A tryptophan, set on a strand beside a helical surface, is the most distinctive residue of this site on the mRNA interferase toxin RelE from Pseudomonadota. The binder is a nanobody, and both chains are numbered sequentially, without an antibody numbering scheme.

Target sequence: MGVEYVVEWDPKALKELRKLDGAVRLQFLKKLEERQGRPRVPGDALHGMKDCYKIKLRGAGYRLVYRVEDERIVILVLAIGKRERSLVYEQAGKR

Starting nanobody: QVQLVETGGGLVQPGGSLRLSCTASGFLFNLGALNWVRQAPGKGLEWLSGIDLIDGSTYYVDSVKGRFTISRDNAKNTLYLQMNSLQPDDTAVYFCARSLMEVRGNPRAMDYWGQGTQVTVSS

Predicted starting complex, target first:
Amino acid sequence: MGVEYVVEWDPKALKELRKLDGAVRLQFLKKLEERQGRPRVPGDALHGMKDCYKIKLRGAGYRLVYRVEDERIVILVLAIGKRERSLVYEQAGKR
Amino acid sequence: QVQLVETGGGLVQPGGSLRLSCTASGFLFNLGALNWVRQAPGKGLEWLSGIDLIDGSTYYVDSVKGRFTISRDNAKNTLYLQMNSLQPDDTAVYFCARSLMEVRGNPRAMDYWGQGTQVTVSS
Repeated sequence: MGVEYVVEWDPKALKELRKLDGAVRLQFLKKLEERQGRPRVPGDALHGMKDCYKIKLRGAGYRLVYRVEDERIVILVLAIGKRERSLVYEQAGKR
Repeated sequence: QVQLVETGGGLVQPGGSLRLSCTASGFLFNLGALNWVRQAPGKGLEWLSGIDLIDGSTYYVDSVKGRFTISRDNAKNTLYLQMNSLQPDDTAVYFCARSLMEVRGNPRAMDYWGQGTQVTVSS
């Protein structure tokens, strides 16, 4: 029995999405669509951040961080940014 | 898995109005954009209007701006096109189509298409 998670956006994450180059933005949207059926990907789980996972784009250095909220059947996108000194993960943790 | 079904087409007199509907089924569309595209007899595809599913922004080609209104009912998973002041040049098959990004003016960026509904504007 398949369940489709709805993508929701922290307001700051949505602003970060809009600032991305179009090719990078498209790749993230494709990957989010792929995860809507099975959002918990063990290889991308973030240590120390409960229910949070990352999507990374090789070569571009960008990360997207989301939290899975099973009770609402939601993928909440928390932050998008470059992986410079873990800034994107720190920002996601505050949101 | 995604299906788009258009309804609401028909025959209308010049100056008349029609409202087209497009119902989506399968995976829930909450990313990308939904678009209206038409094809007049013997002509290519013409993008008309789109709505961004993430932020709700709407876009129109200049030739229909002010006459056509795109809208969406999220509870019904349905896209609408209200068409006013119709003229014979609006005669076409009207398609509902999905693109993963807003791609104003580019029908080739659509990855899911409905079967279309015929609109005929004639005296």

At the start, the binder's CDR1 lies against target E4, V7 and E33, CDR2 meets the tryptophan, W9, along with R18, and CDR3 covers G22, L26, K30 and E33. All structures and outcomes here come from a structural model, so they are plausible predictions that no measurement has verified. Each round mutates the parent sequence, meaning the best design so far.

Problem: Round 1 makes S99A in CDR3, where the serine has no lasting contact with RelE. Can this mutation be regarded as beneficial for predicted engagement of the target?

Solution: Yes, it is predicted to be beneficial, and S99A is carried forward. The alanine makes no lasting contact either, so the contacts do not explain the gain.

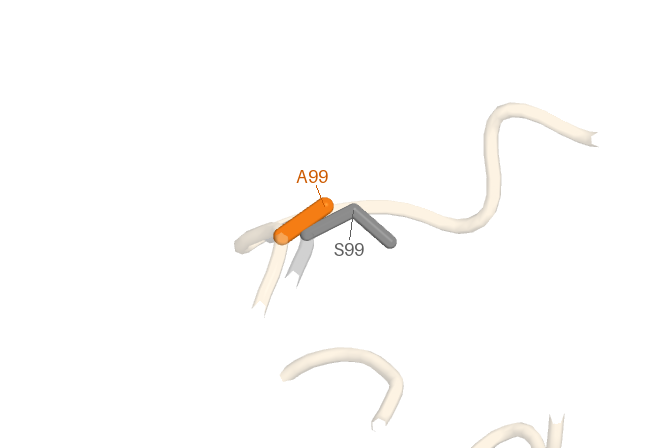
S99A is shown with the old side chain gray and the new one orange; target residues, blue in close-ups, are too distant to be drawn here. Dashes in these pictures mark polar contacts in a single prediction; the description keeps to bonds found in a majority of the models.

Problem: Round 2 pairs F29L in CDR1 with I54L in CDR2. Binder F29 has no regular partner, while I54 rests on target W9 and L14. Could you assess whether these mutations make a better or a worse binder?

Solution: A better binder, in the model, and both are kept. Binder L29 remains unengaged, and L54 touches the same residues as before. Leucine may fit that hydrophobic patch more comfortably, but neither mutation can be credited alone.

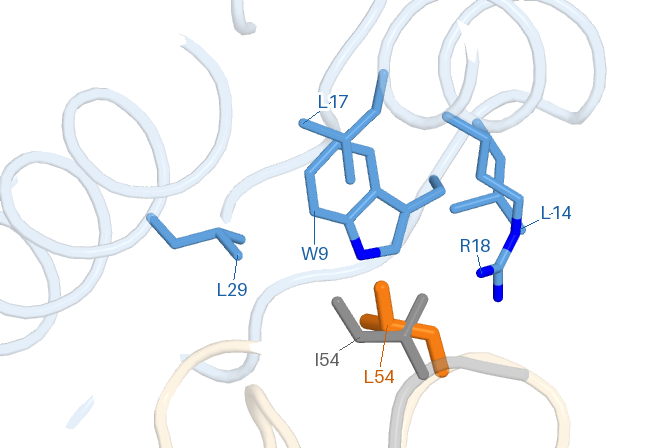
I54L is shown with target W9, L14, L17, R18 and L29.

Problem: Round 3 makes D52G in CDR2, where the aspartate forms a salt bridge with target R18. How would you summarise the consequence for binding?

Solution: Greatly reduced predicted binding, so the parent sequence stands. G52 has no partner and the pose shifts. Binder L29 and L31 pick up target V7 and W9 respectively, but L28 and N30 leave target V6, and N30 loses its hydrogen bond to target Q36. The salt bridge probably helps position the whole nanobody.

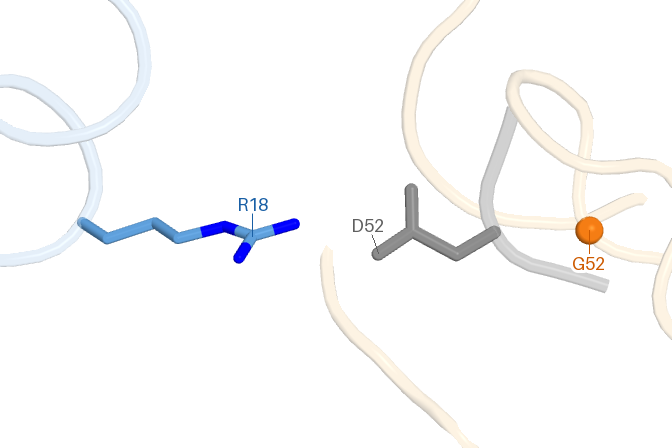
D52G is shown with target R18.

Problem: Round 4 makes L54F, replacing the CDR2 leucine that touches target W9 and L14. Is it true, as my colleague thinks, that this variant binds more poorly than the parent sequence?

Solution: No, it is predicted to bind more strongly, and L54F is kept. The phenylalanine retains both contacts and also reaches target L17 and L29. Its larger ring appears to fill the hydrophobic space between the tryptophan and the helical leucines more completely.

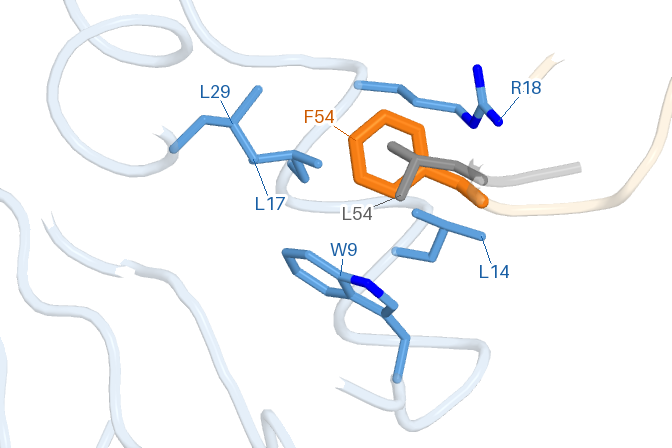
L54F is shown among target W9, L14, L17, R18 and L29.

Problem: Round 5 combines F27D and F54V. In CDR1, F27 only grazes target E33, while F54 lies against target W9, L14, L17 and L29. Can this pair be regarded as beneficial?

Solution: No, it is predicted to be severely detrimental and is dropped. The model finds no reliable placement for the variant. Valine may underfill the hydrophobic patch, and aspartate may be repelled by target E33, but this round cannot separate the two.

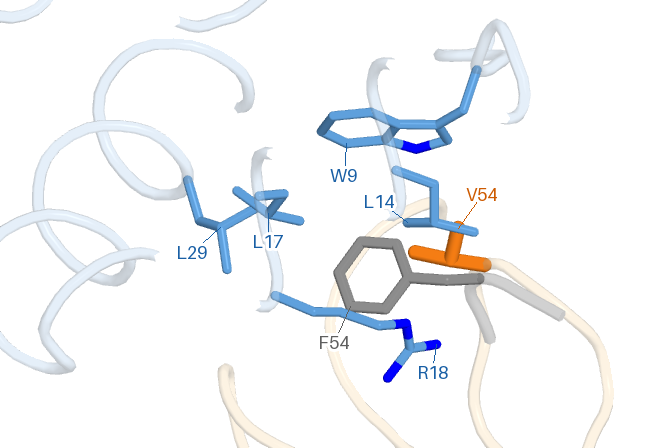
F54V is laid onto the parent's pose beside target W9, L14, L17, R18 and L29.

Problem: Round 6 makes L100I and M101R in CDR3. L100 sits on target L26, L29 and K30, and M101 on target G22, R25 and L26. Could I trouble you to assess whether the result is a better or a worse binder?

Solution: A far worse binder by prediction, and neither mutation is kept. The modelled complex is too uncertain to assign contacts. Arginine would bring positive charge near target R25, and isoleucine branches closer to the backbone than leucine; either could spoil the fit against the helix.

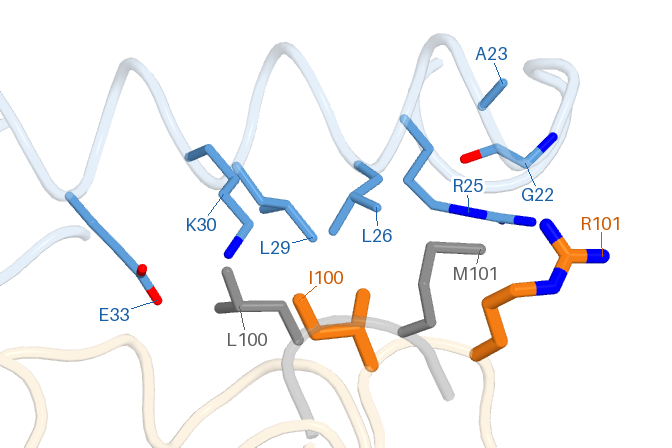
L100I and M101R are shown with target G22, R25, L26, L29 and K30.

Problem: Round 7 makes N30Y in CDR1. The asparagine touches target V6 and V7, and hydrogen bonds to Q36 and the V7 backbone. What binding consequence do you expect?

Solution: Sharply reduced binding is predicted, and the parent sequence stays. No dependable binding arrangement emerges. A compact amide can both donate and accept hydrogen bonds at short reach, a geometry that the bulky tyrosine probably cannot reproduce.

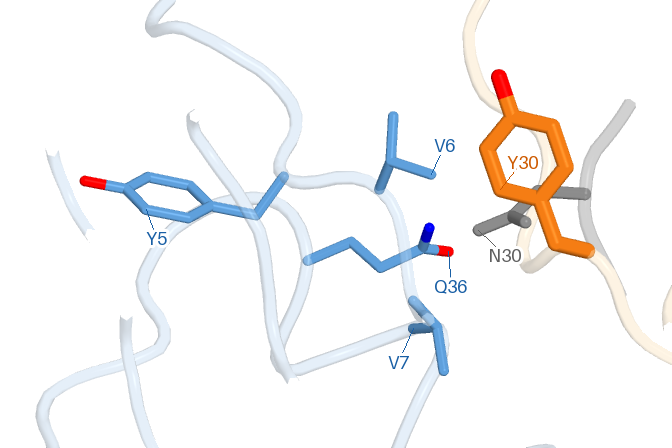
N30Y is laid onto the parent's pose near target Y5, V6, V7 and Q36.

Problem: Round 8 pairs D52E with L100N. D52 bridges to target R18, and L100 covers target L26, L29 and K30. My colleague expects poorer binding; would you agree?

Solution: Yes, predicted binding is much poorer, and the pair is discarded. Neither new residue holds a contact. Binder D55 settles against target R18 and E102 bridges to target R25, but F54 loses target W9 and M101 loses target G22. Glutamate may be too long despite its matching charge, or asparagine too polar for the leucine surface, or both.

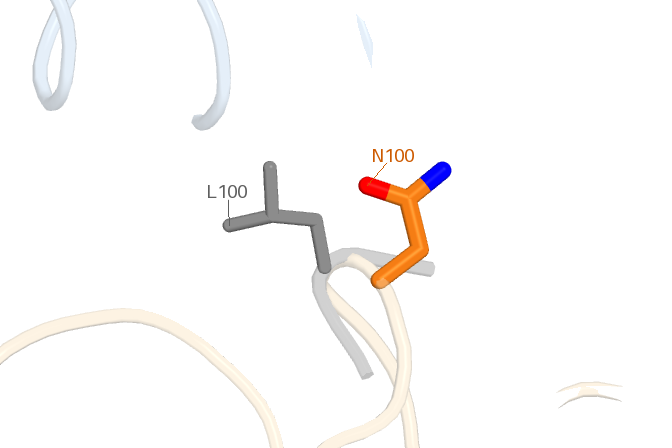
L100N is shown with the old binder laid onto the new pose and no target residue near enough to draw.

Problem: Round 9 makes L34M in CDR1 and M101L in CDR3. L34 has no persistent contact, while M101 meets target G22, R25 and L26. Can these mutations be regarded as beneficial for engagement?

Solution: Yes, they are computed to be beneficial, and both join the parent sequence. M34 stays unengaged and L101 keeps the same partners, so the contacts leave the gain unexplained. A less flexible side chain at 101 or better internal packing at 34 could contribute.

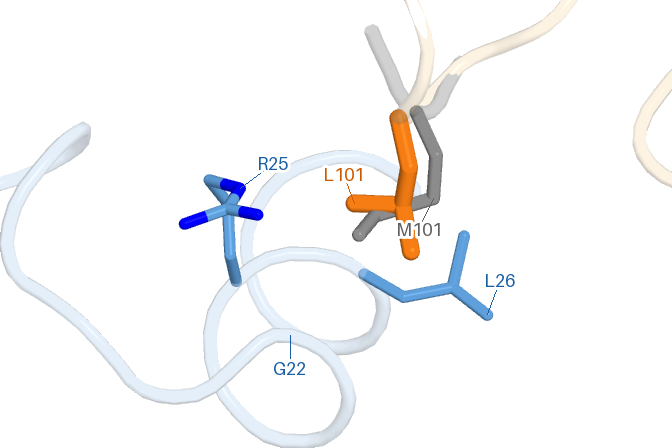
M101L is shown with target G22, R25 and L26.

Problem: Round 10 combines N30I and F54V. N30 touches target V7 and hydrogen bonds to its backbone and to Q36, while F54 contacts target W9, L14, L17 and L29. Would you judge this a better or a worse binder?

Solution: A much worse binder, according to the model, so both mutations are set aside. The nanobody cannot be placed with confidence. Isoleucine has no side-chain hydrogen bonds to offer and valine has less reach than phenylalanine, so two parts of the interface may weaken together.

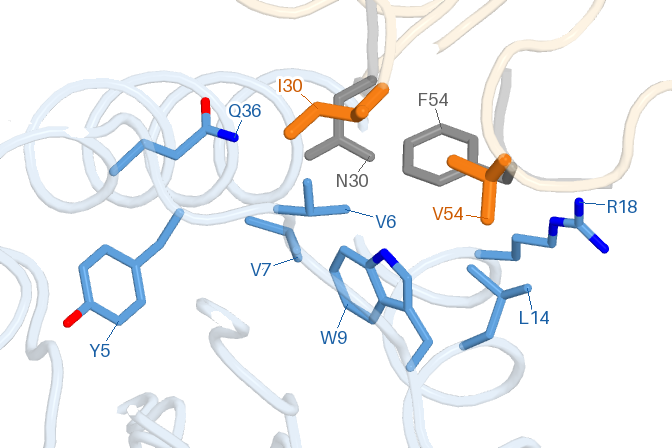
N30I and F54V are laid onto the parent's pose near target V7, W9, L14 and Q36.

Problem: Round 11 makes L31Y in CDR1, where the leucine rests against target V7 and E33. How would you sum up the effect on binding?

Solution: Predicted binding falls steeply, and L31 is retained. In a shifted pose, the tyrosine touches target W9, L14, L17, R18, R25 and L29, and binder L28 and L29 gain backbone hydrogen bonds to the target strand. However, N30 loses its packing on target V7 and its bond to Q36, and F54 leaves target W9. Tyrosine seems to compete for the patch F54 already serves, so its new contacts come at a price.

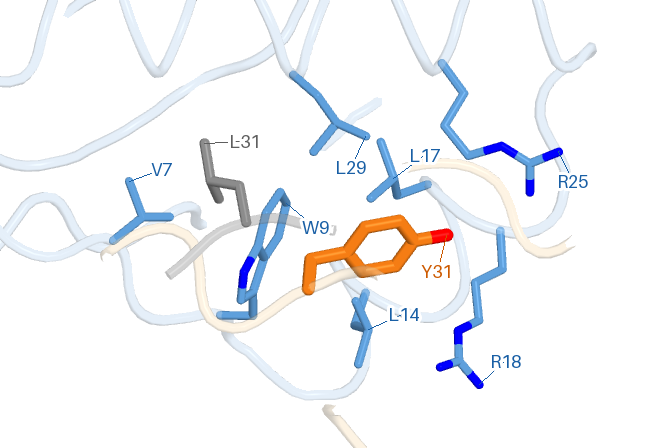
L31Y is shown with target V7, W9, L14, L17, R18, R25 and L29.

Problem: Round 12 makes F27R and L101E. F27 brushes target E33, and L101 lies on target G22, R25 and L26. Is it true, as my colleague suspects, that this variant binds more poorly?

Solution: Yes, it is predicted to bind more poorly and is not kept. R27 hydrogen bonds with target E4 and leans on E4 and V6, which binder L28 gives up. E101 retains only target L26 and forms no salt bridge with R25. Lost hydrophobic packing at 101 is a plausible cause, though the exchange in CDR1 may also matter.

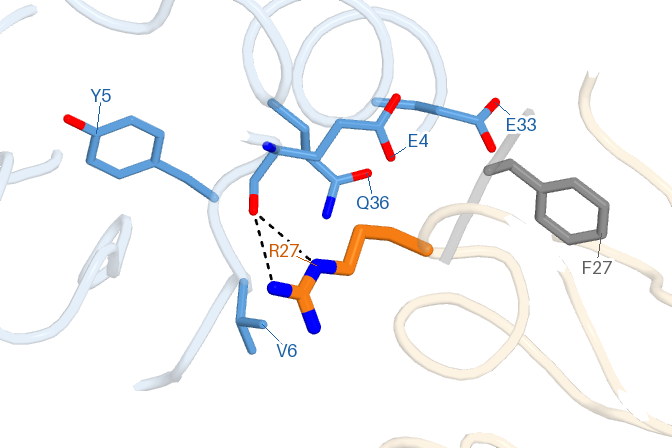
F27R is shown with target E4, Y5, V6, E33 and Q36.

Problem: Round 13 makes L31N and L101S. L31 contacts target V7 and E33, and L101 contacts target G22, R25 and L26. Can this pair be considered beneficial?

Solution: No, it is expected to be highly detrimental, and the parent sequence stands. The model settles on no trustworthy complex. Both leucines become smaller polar residues, which probably strips away hydrophobic packing, although each mutation's share is unknown.

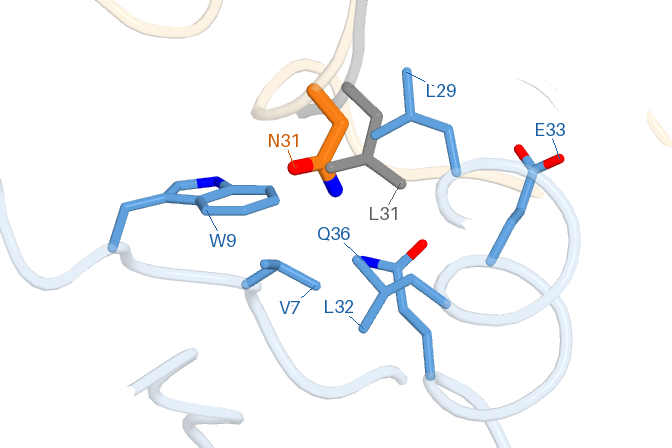
L31N is laid onto the parent's pose near target V7, W9, L29, L32, E33 and Q36.

Problem: Round 14 pairs D52Y in CDR2 with R98K in CDR3. D52 forms a salt bridge with target R18, and R98 forms one with target E33. Could you assess whether the binder becomes better or worse?

Solution: Far worse, in the prediction, and neither change is kept. K98 preserves its bridge, but Y52 finds no stable partner. Binder D55 also loses its bridge to target R18, and F54 slips off target L17 and L29. This points towards position 52, without clearing the lysine.

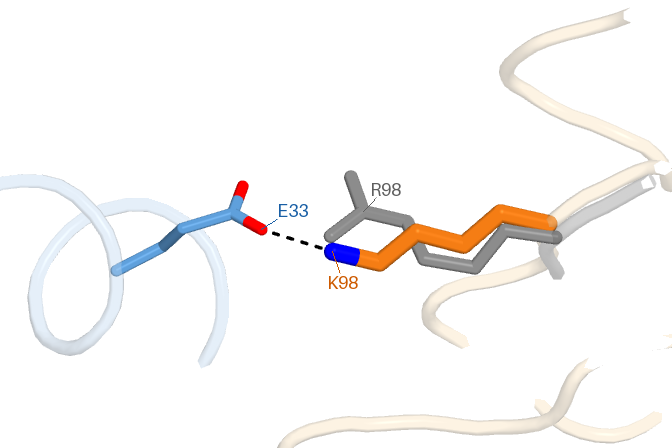
R98K is shown with target E33.

Problem: Round 15 makes N30D at the CDR1 asparagine that touches target V7 and hydrogen bonds to its backbone and to Q36. What, in brief, is the binding consequence?

Solution: Greatly reduced binding in the model, so N30 stays. No convincing pose is found. Aspartate is nearly the same size, but it is charged and lacks the amide's hydrogen bond donor. Together with the tyrosine and isoleucine variants, this suggests that the amide itself matters.

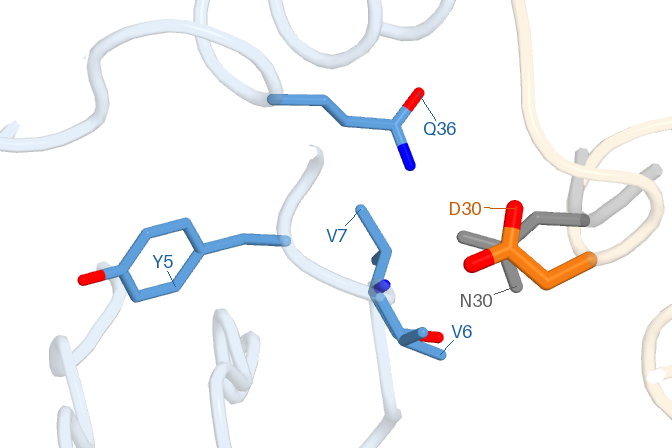
N30D is laid onto the parent's pose beside target Y5, V6, V7 and Q36.

Problem: Round 16 makes F54V alone, replacing the ring that contacts target W9, L14, L17 and L29. My colleague thinks it binds more poorly than the parent sequence; what is your opinion?

Solution: The prediction agrees with your colleague, and F54 stays. Valine reaches only target L14, probably leaving the patch underfilled. The loss is milder than in rounds 5 and 10, suggesting that F27D and N30I add harm of their own, though round 5 uses an earlier parent.

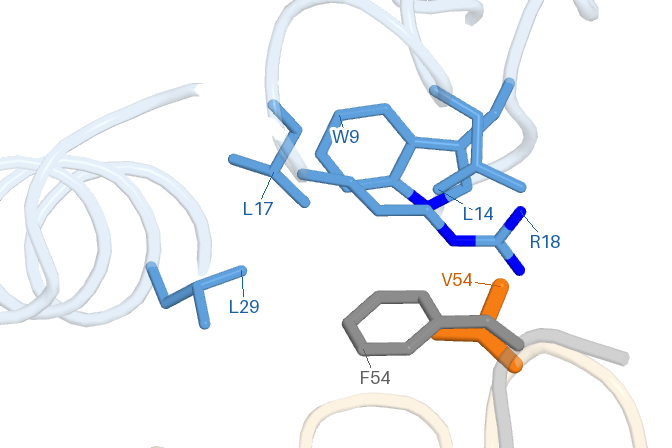
F54V is shown with target W9, L14, L17, R18 and L29.

The best design overall comes from round 9. It carries F29L, L34M, I54F, S99A and M101L, and is predicted to be a far better binder than the starting nanobody.

Final sequence: QVQLVETGGGLVQPGGSLRLSCTASGFLLNLGAMNWVRQAPGKGLEWLSGIDLFDGSTYYVDSVKGRFTISRDNAKNTLYLQMNSLQPDDTAVYFCARALLEVRGNPRAMDYWGQGTQVTVSS

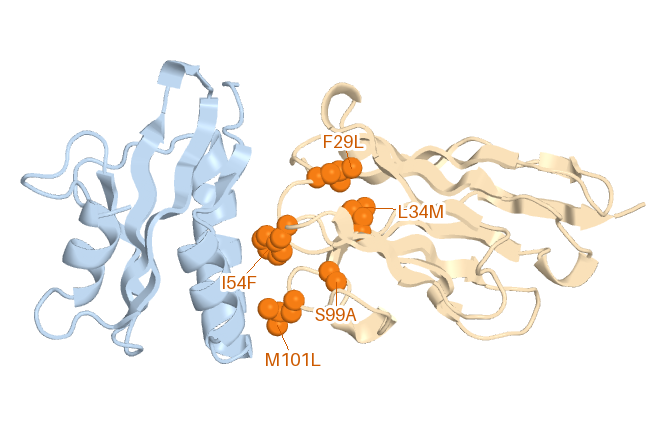
The final complex is shown with the target pale blue, the binder pale orange and the side chains that differ from the start as orange spheres.

Against RelE, the predictions favor a large hydrophobic residue at binder position 54, with phenylalanine the best tried for target W9 and its neighbouring leucines. They favor asparagine at 30 for hydrogen bonds to target Q36 and the V7 backbone, flanked by leucines at 28 and 31. Aspartate at 52, accompanied by D55, pairs with target R18, while R98 supplies positive charge opposite target E33. Leucines at 100 and 101 suit the helix around target L26. Positions 28 and 55 are untested, and 98, 100 and 101 are tested only in combination.

The predictions disfavor shrinking F54, replacing N30 or D52 even with close relatives, putting tyrosine at 31 and, less certainly, placing polar or charged residues at 31, 100 or 101. They favor extending a contact while the existing hydrogen bonds and salt bridges stay in place.